A nanobody against a Pseudoclavibacter cation transporter

The surface this nanobody covers has a helix on one side, a strand on the other, and a loop joining them. Hydrophobic side chains line the space between helix and strand, with charged ones around the rim. The target is a cation transporter from an unclassified Pseudoclavibacter, possibly just one domain of it. All structures here are computed, and every binding outcome is judged from those models rather than measured.

Target sequence: MPMTSANTAPSRLRLILHVPDGLPEAAEVQRLRSAVDSLPGVSAAQVRTGHMQLDGTPVVTVDYSSVGPATPVDSLTGILAAIRSILDDRVESISVDQDPAK

Starting nanobody: QVQLQESGGGLVQAGGSLRLSCAASERARRIANMGWFRQAPGREREFLAQIDRKGERTYYAESVKDRTTISRDNAKNTVYLEMNNLNADDTGIYFCAASRINLPFSSELVDYWGQGTQVTVSS

A model of the two together, with the target as the first chain:
Amino acid sequence: MPMTSANTAPSRLRLILHVPDGLPEAAEVQRLRSAVDSLPGVSAAQVRTGHMQLDGTPVVTVDYSSVGPATPVDSLTGILAAIRSILDDRVESISVDQDPAK
Amino acid sequence: QVQLQESGGGLVQAGGSLRLSCAASERARRIANMGWFRQAPGREREFLAQIDRKGERTYYAESVKDRTTISRDNAKNTVYLEMNNLNADDTGIYFCAASRINLPFSSELVDYWGQGTQVTVSS
């Protein structure tokens, strides 16, 4: 995704949350998914756990699309607030991919 | 705990330079893209500069980019802001800021703020 602006706005974003101290519990993952799903302008939200292939770092991915005239970037502040509320400082860093495959 | 502490503020002559430091806790250093904002009385916080966790990419506000440098020394857990050719409009409280996301900062994307350090520019 372009960092500040884009010639073509993305239709979907993937946030890759690096959680090096361990994967969150299933209940926390479900709370995060529910919080993201409830945000205005958000559709097709998926929250998954996994590990980075290169170094095995535990990650949570949050994928979502937008509805109506909104873009996925318009919802980003709300999604970050949900992540902070549920996972707090367990997230070391967040990488953003636009229009991820699948 | 994530903690950020600014230093290096104070009274500076117009035309002079400021050099600010931000001491970061180990967790802040490891998890943060870091940057600087400032706030003049009665105004919103204004983005100045940011640097990524590895020190490889920097971004600057257009209004100050020609006289401002951000850098970091990860061995010392410290981020620096240098700004040259100061004028009265540079007076304000300067805040160290940190975010976990790899996007250019706005105040909404900041996860952690320092307490701020006052810089006053006099003629």
């Amino acid at each position: 995704m372009p960092m500040t602006s884009a010639n073509t706005a993305p239709s979907r974003l993937r946030l890759i949350l690096h959680v090096p101290d361990g994967l969150p519990e299933a209940a926390e993952v479900q709370r995060l998914r529910s919080a993201v799903d409830s945000l205005p302008g958000v559709s097709a939200a998926q929250v998954r756990t996994g590990h980075m292939q290169l170094d095995g770092t535990p990650v949570v991915t949050v994928d979502y699309s937008s509805v109506g005239p909104a873009t996925p970037v318009d919802s980003l502040t709300g999604i970050l607030a949900a992540i902070r509320s549920i996972l707090d400082d367990r997230v070391e860093s967040i990488s953003v991919d636009q229009d991820p495959a699948k | 705990q994530v903690q950020l502490q600014e230093s290096g503020g104070g009274l500076v002559q117009a035309g002079g330079s400021l050099r600010l430091s931000c001491a970061a806790s180990e967790r802040a250093r490891r998890i943060a893209n870091m940057g600087w904002f400032r706030q003049a009385p009665g105004r919103e916080r204004e983005f100045l500069a940011q640097i990524d966790r590895k020190g490889e990419r920097t971004y600057y506000a257009e209004s100050v980019k020609d006289r401002t440098t951000i850098s970091r020394d990860n061995a010392k857990n410290t981020v620096y802001l240098e700004m040259n050719n100061l004028n009265a409009d540079d007076t304000g409280i300067y805040f160290c800021a940190a975010s976990r996301i790899n996007l250019p900062f706005s105040s909404e994307l900041v996860d952690y703020w320092g307490q701020g350090t006052q810089v006053t520019v006099s003629s």

Numbering runs sequentially along each chain, with no antibody scheme. At the start, the binder's CDR3 lays Ile101 against the target's Leu76, Leu80, Ile94 and Val96, while binder residues Arg100 and Asn102 pair backbone to backbone with Ile94. The binder's Asp111 forms a salt bridge with the target's Arg84, and its Arg30, in CDR1, forms one with Glu92.

If p.Ala32Trp and p.Asn102Gln are introduced into the starting design, the prediction is improved binding. Position 32, in CDR1, has no steady target contact before or after, and Gln102 keeps the backbone hydrogen bond to the target's Ile94. The binder's Arg27 and Ile31 even lose their contacts with the target's Asp89 and Glu92, so the contacts do not explain the gain. Both swaps are carried forward.

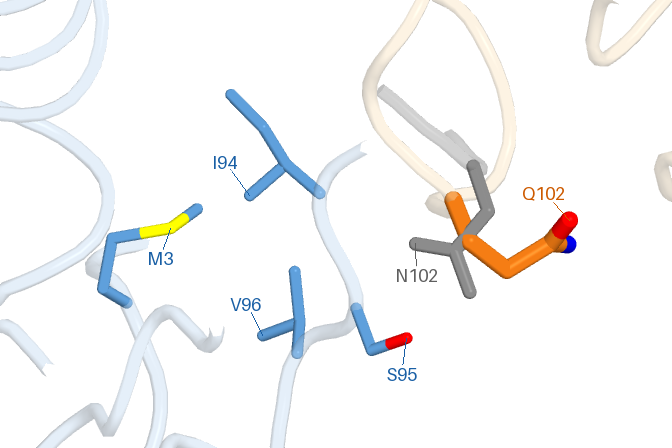
The p.Asn102Gln swap near the target's Ile94, Ser95 and Val96, with the old side chain gray, the new one orange and target residues blue. Each close-up shows one of several predicted models, with close polar atoms joined by dashes; the text goes by what most predictions agree on, which may be fewer bonds.

Judged against the best design so far, p.Arg30Phe with p.Arg53Lys confers diminished predicted binding. Arg30 hydrogen-bonds to the backbone of the target's Asp89 and rests against Glu92, whereas Arg53, in CDR2, only grazes Ser93. The mutant cannot be placed reliably. Phenylalanine lacks both the charge and the donor groups that suit this acidic patch, which may be the greater loss.

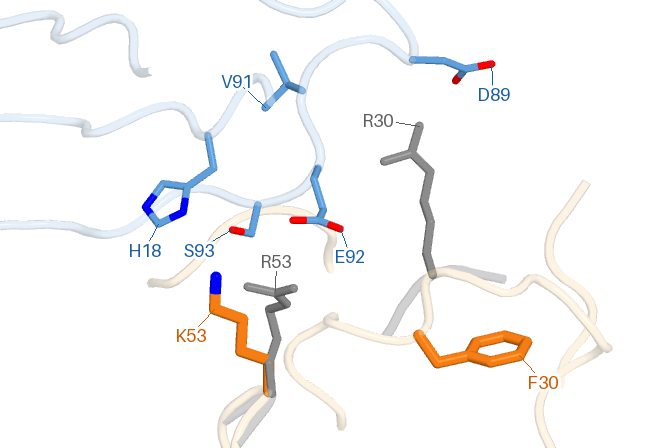
The p.Arg30Phe and p.Arg53Lys swaps, overlaid on the earlier pose, near the target's Asp89, Glu92 and Ser93.

Modelling p.Arg30Ser with p.Gln102Asn places the mutant far below the best design so far, with no dependable binding position. Asparagine at 102 already made the backbone bond to the target's Ile94 in the starting design. Suspicion therefore leans toward serine, which is probably too short to reach the target's Asp89 as arginine does.

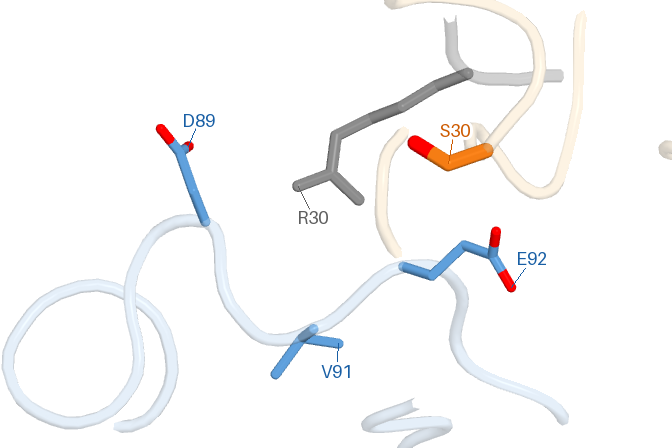
The p.Arg30Ser swap, overlaid on the earlier pose, near the target's Asp89, Val91 and Glu92.

Combining p.Arg30Ser with p.Leu103Asp yields a binder predicted to grip the target far less firmly than the best design so far. Its placement is uncertain. Besides giving up Arg30, it puts a carboxylate where Leu103, in CDR3, lies against the target's Val96. Burying a charge on a hydrophobic surface is usually costly, so either swap could be responsible.

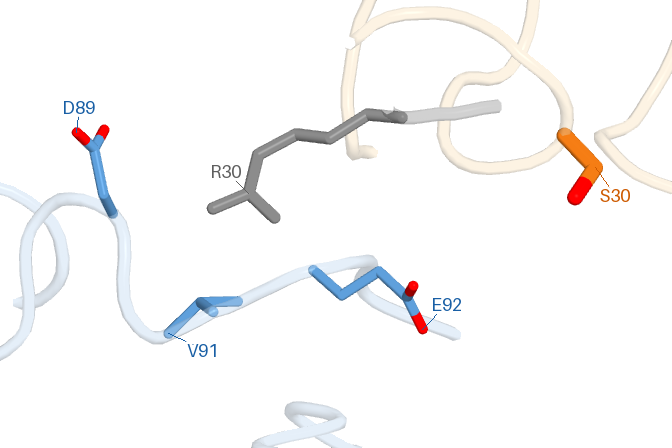
The p.Arg30Ser swap, overlaid on the earlier pose, with the target's Asp89, Val91 and Glu92.

The next mutant carries p.Arg30Glu and p.Leu109Tyr, and it is predicted to be a much looser binder than the best design so far. No convincing arrangement emerges. Glutamate at 30 would face the like charges of the target's Asp89 and Glu92. Tyrosine may also be too bulky for the spot where Leu109, in CDR3, meets the target's helix at Leu76.

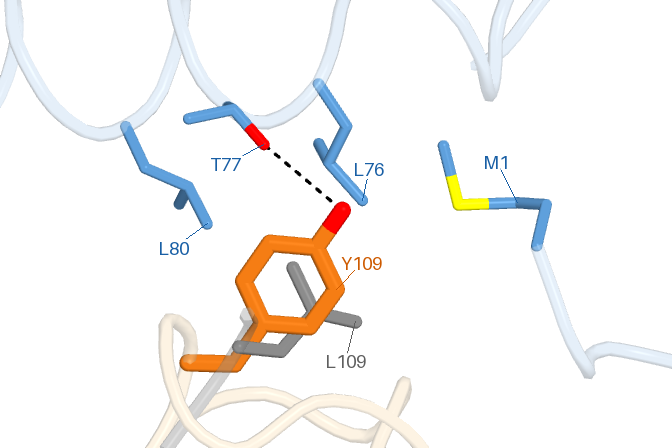
The p.Leu109Tyr swap near the target's Leu76, Thr77 and Leu80.

If p.Leu103Met and p.Glu108Asp are introduced, binding is predicted to be impaired relative to the best design so far. Met103 touches the target's Leu76 instead of Val96, while the CDR3 acid at 108 just brushes Thr77 in either form. Flexible methionine may fill this hydrophobic site less snugly than leucine, though these small changes do not settle the cause.

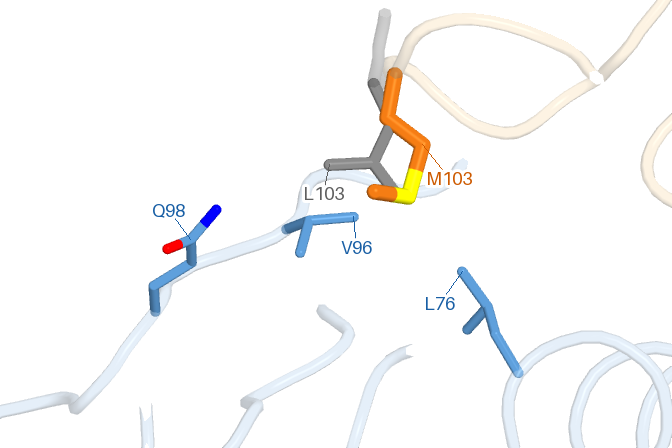
The p.Leu103Met swap near the target's Leu76, Val96 and Gln98.

Judged against the best design so far, p.Arg53Leu with p.Arg100Ile gives weaker predicted binding, and the model finds no reliable fit. Arg100 sits close to the like charge of the target's Arg84, but it also hydrogen-bonds to the backbone of Asp88 and Val91 and lies along Glu92 and Ser93. Isoleucine removes the repulsion together with those side-chain bonds, plausibly a poor trade. Arg53 has little contact to lose.

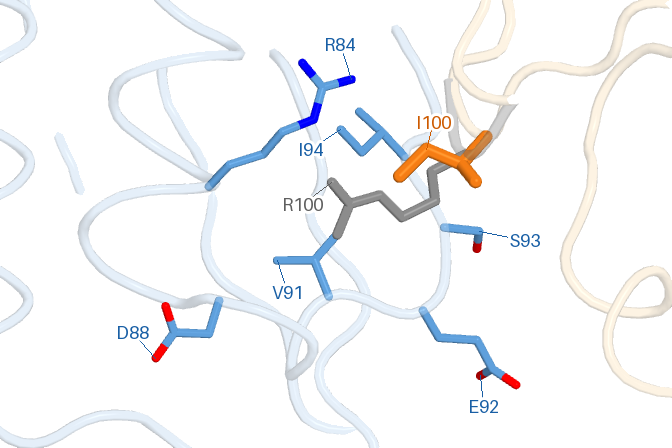
The p.Arg100Ile swap near the target's Arg84, Asp88, Val91 and Glu92.

Modelling p.Arg30Asn with p.Arg100Ala puts the mutant far below the best design so far. Both of the binder's arginines reach backbone groups in the target's loop from Asp88 to Val91. Asparagine is shorter and alanine has no side-chain donor, which may be why no trustworthy complex appears.

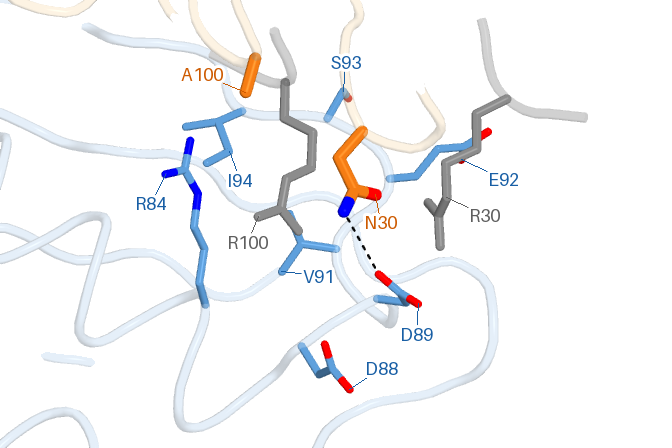
The p.Arg100Ala and p.Arg30Asn swaps near the target's Asp88, Asp89, Val91 and Glu92.

Together, p.Arg53Ser and p.Leu109Tyr yield a binder expected to hold the target less firmly than the best design so far, again without a secure placement. Arg30 and Arg100 are intact here, which hints that tyrosine fits poorly against the target's Leu76. Still, every swap of Arg53 has also accompanied a decline, despite its faint contact with the target's Ser93.

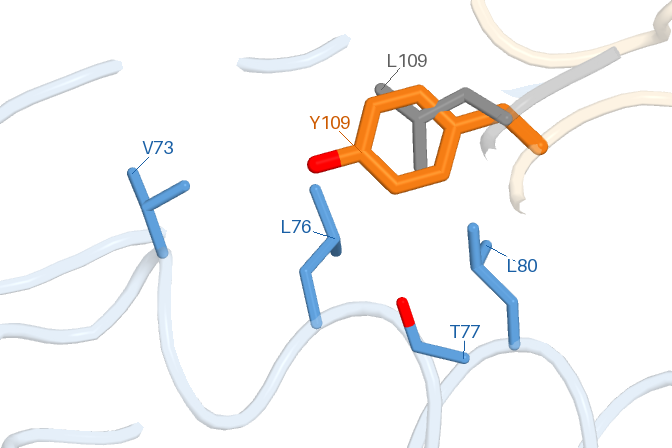
The p.Leu109Tyr swap near the target's Val73, Leu76, Thr77 and Leu80.

With p.Arg100Pro and p.Leu109Phe under evaluation, the result is a much looser predicted binder than the best design so far. How it would dock is unresolved. Proline lacks both arginine's reach and a backbone NH, so it could disturb the pairing with the target's Ile94. Phenylalanine, like tyrosine, may crowd the target's helix at Leu76.

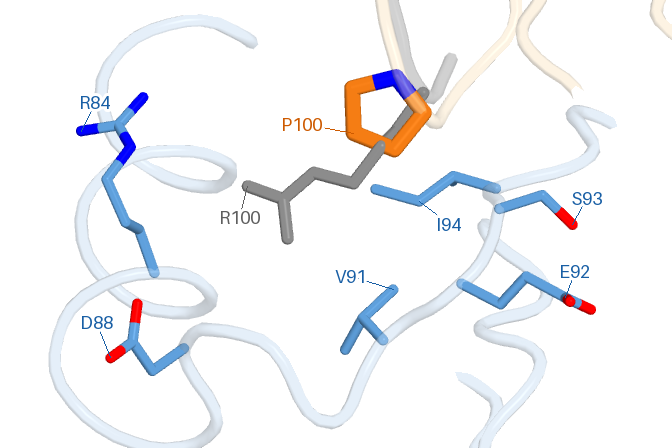
The p.Arg100Pro swap, overlaid on the earlier pose, near the target's Asp88, Val91 and Ile94.

If p.Glu56Gly and p.Phe105Leu are introduced, binding is predicted to improve on the best design so far. Neither position, in CDR2 and CDR3 respectively, touches the target steadily before or after, although the binder's Gln102 now also packs against the target's Ile94. The swaps may help the loops settle, but any such effect is indirect and cannot be assigned to either one. Both are carried forward.

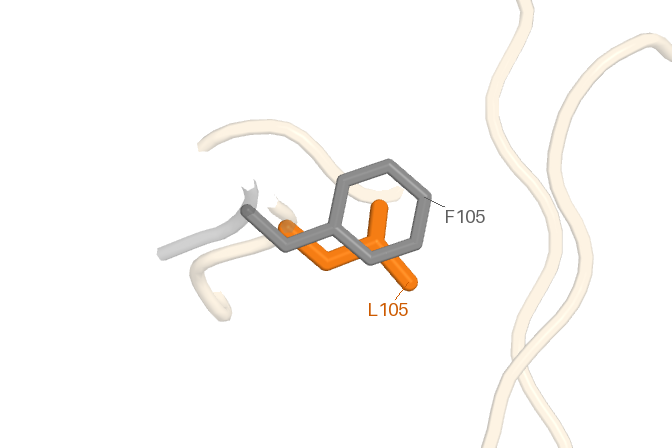
The p.Phe105Leu swap, with no target residue close enough to draw.

Judged against this new best design so far, p.Arg100Trp with p.Asp111Leu confers diminished predicted binding. Trp100 keeps the backbone bond to the target's Ile94 and spreads over Ile83, Arg84, Asp88, Val91 and Ser93, but loses the hydrogen bond to Asp88. Leu111 touches the target's Leu80 and bonds to Arg84 through its backbone, giving up the salt bridge. The binder's Gln102 and Glu108 gain contacts too, yet the additions apparently do not repay the lost polar interactions.

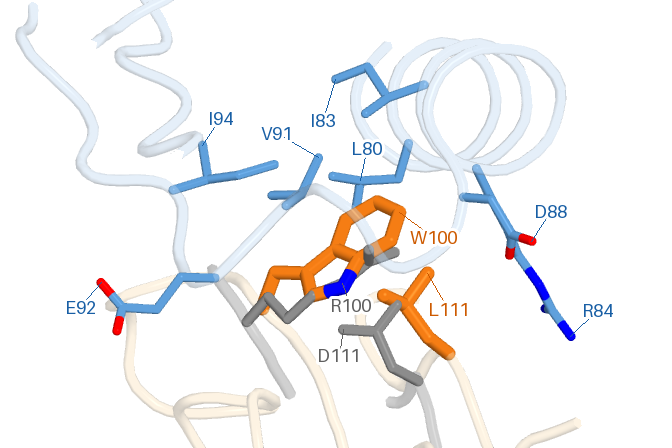
The p.Arg100Trp and p.Asp111Leu swaps near the target's Leu80, Arg84, Asp88 and Ile94.

Modelling p.Arg30Trp with p.Leu109Asp places the mutant far below the best design so far and leaves its position in doubt. Arg30 at this stage rests on the target's Glu92, and Leu109 on Leu76. Tryptophan removes a positive charge beside an acid, while aspartate brings a negative one to a hydrophobic contact. Either could be damaging.

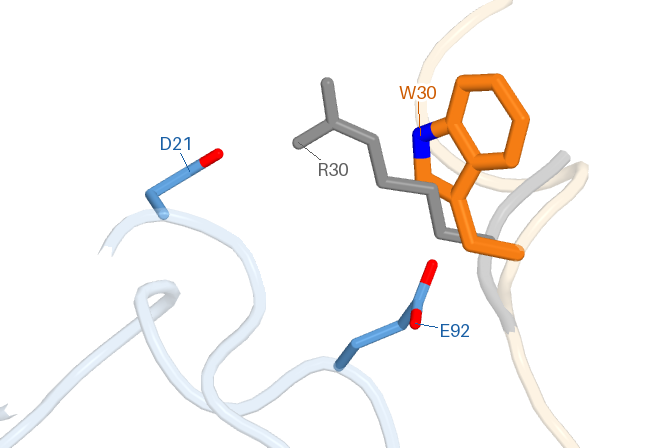
The p.Arg30Trp swap, overlaid on the earlier pose, near the target's Asp21 and Glu92.

Pairing p.Trp32Thr with p.Gln102Val yields a binder predicted to grip far less firmly than the best design so far. By now Trp32 leans on the target's Ser93, and Gln102 lies along Ile94 and Ser95 besides making its backbone bond. The mutant has no credible fit, perhaps because the shorter, branched side chains cover less of the target's strand.

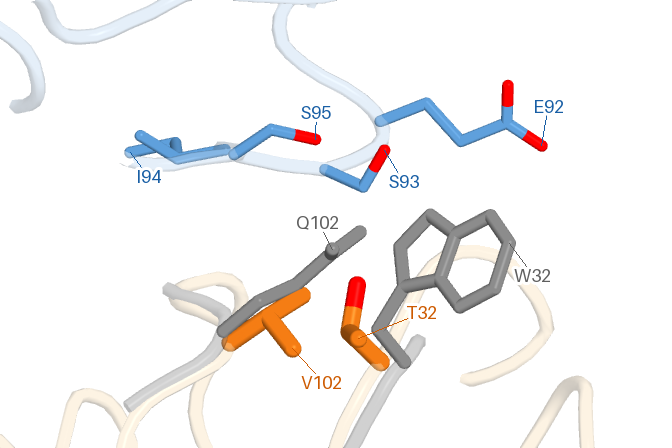
The p.Gln102Val and p.Trp32Thr swaps near the target's Ser93, Ile94 and Ser95.

Here it is p.Ile101Val and p.Asp111Ser that are evaluated, and the predicted binding is far looser than that of the best design so far. The model cannot seat this mutant with confidence. Valine is a carbon smaller and may underfill the pocket formed by the target's Leu76, Leu80, Ile94 and Val96, while serine cannot form the salt bridge with Arg84.

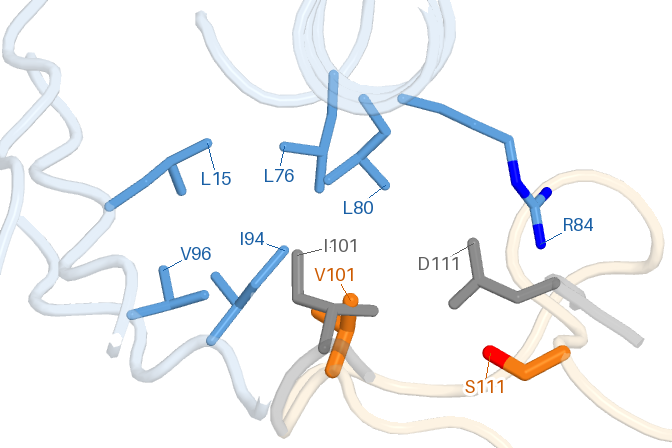
The p.Ile101Val and p.Asp111Ser swaps near the target's Leu76, Leu80, Arg84, Ile94 and Val96.

If p.Ala28Thr and p.Leu103Phe are introduced, the prediction is an improvement over the best design so far. Position 28, in CDR1, has no steady contact either way. Phe103 trades leucine's contact with the target's Val96 for Val73 and Leu76 on the helix. Meanwhile the binder's Arg29 settles against Glu92 and its Arg30 bonds to the backbone of Asp89 and Val91, although Arg53 loses a salt bridge it had acquired with Glu92, and Gln102 its packing on Ile94. The ring plausibly suits the hydrophobic helix face, but the CDR1 changes may contribute as well. Both swaps are kept.

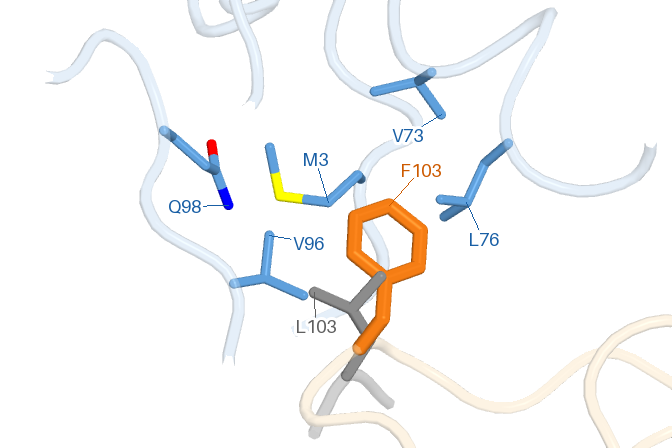
The p.Leu103Phe swap near the target's Val73, Leu76 and Val96.

This mutant is the best design overall, carrying p.Ala28Thr, p.Ala32Trp, p.Glu56Gly, p.Asn102Gln, p.Leu103Phe and p.Phe105Leu. It is predicted to bind far better than the start, with moderate confidence in the modelled interface.

Final nanobody: QVQLQESGGGLVQAGGSLRLSCAASERTRRIWNMGWFRQAPGREREFLAQIDRKGGRTYYAESVKDRTTISRDNAKNTVYLEMNNLNADDTGIYFCAASRIQFPLSSELVDYWGQGTQVTVSS

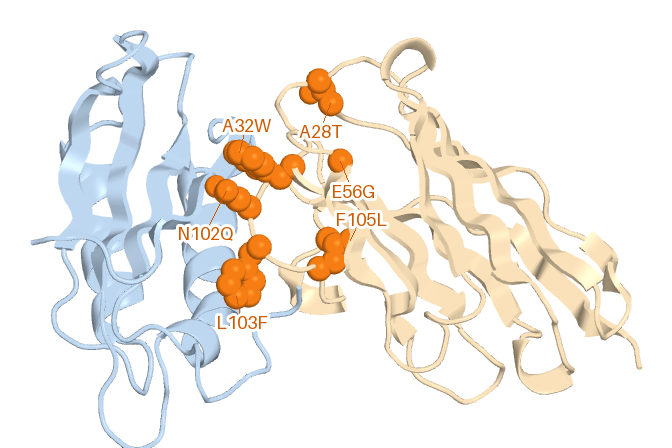
The whole final complex, with the target pale blue, the binder pale orange and the side chains that differ from the start as orange spheres.

On this target, the predictions favor a CDR3 that pairs with the strand and presses hydrophobic side chains against the helix. Binder positions 100 and 102 supply the backbone pairing with the target's Ile94, supported by hydrogen bonds from Trp32 to the backbone of Ile94 and from Gln102 to that of Val96. Ile101 fills the central pocket, Phe103 covers the target's Val73 and Leu76, and Leu109 lies on Leu76 and Leu80. At the rim, the models favor long, positive hydrogen-bond donors, Arg30 and Arg100, for the target's stretch from Asp88 to Glu92, and an acid, Asp111, opposite Arg84.

Since the swaps come in pairs, the case for any single residue remains an inference. With that limit, the predictions argue against replacing the binder's arginines at 30, 53 and 100, putting acids at 103 or 109, placing aromatic rings at 109, shortening the side chains at 32, 101 and 102, or giving up the salt bridge at 111.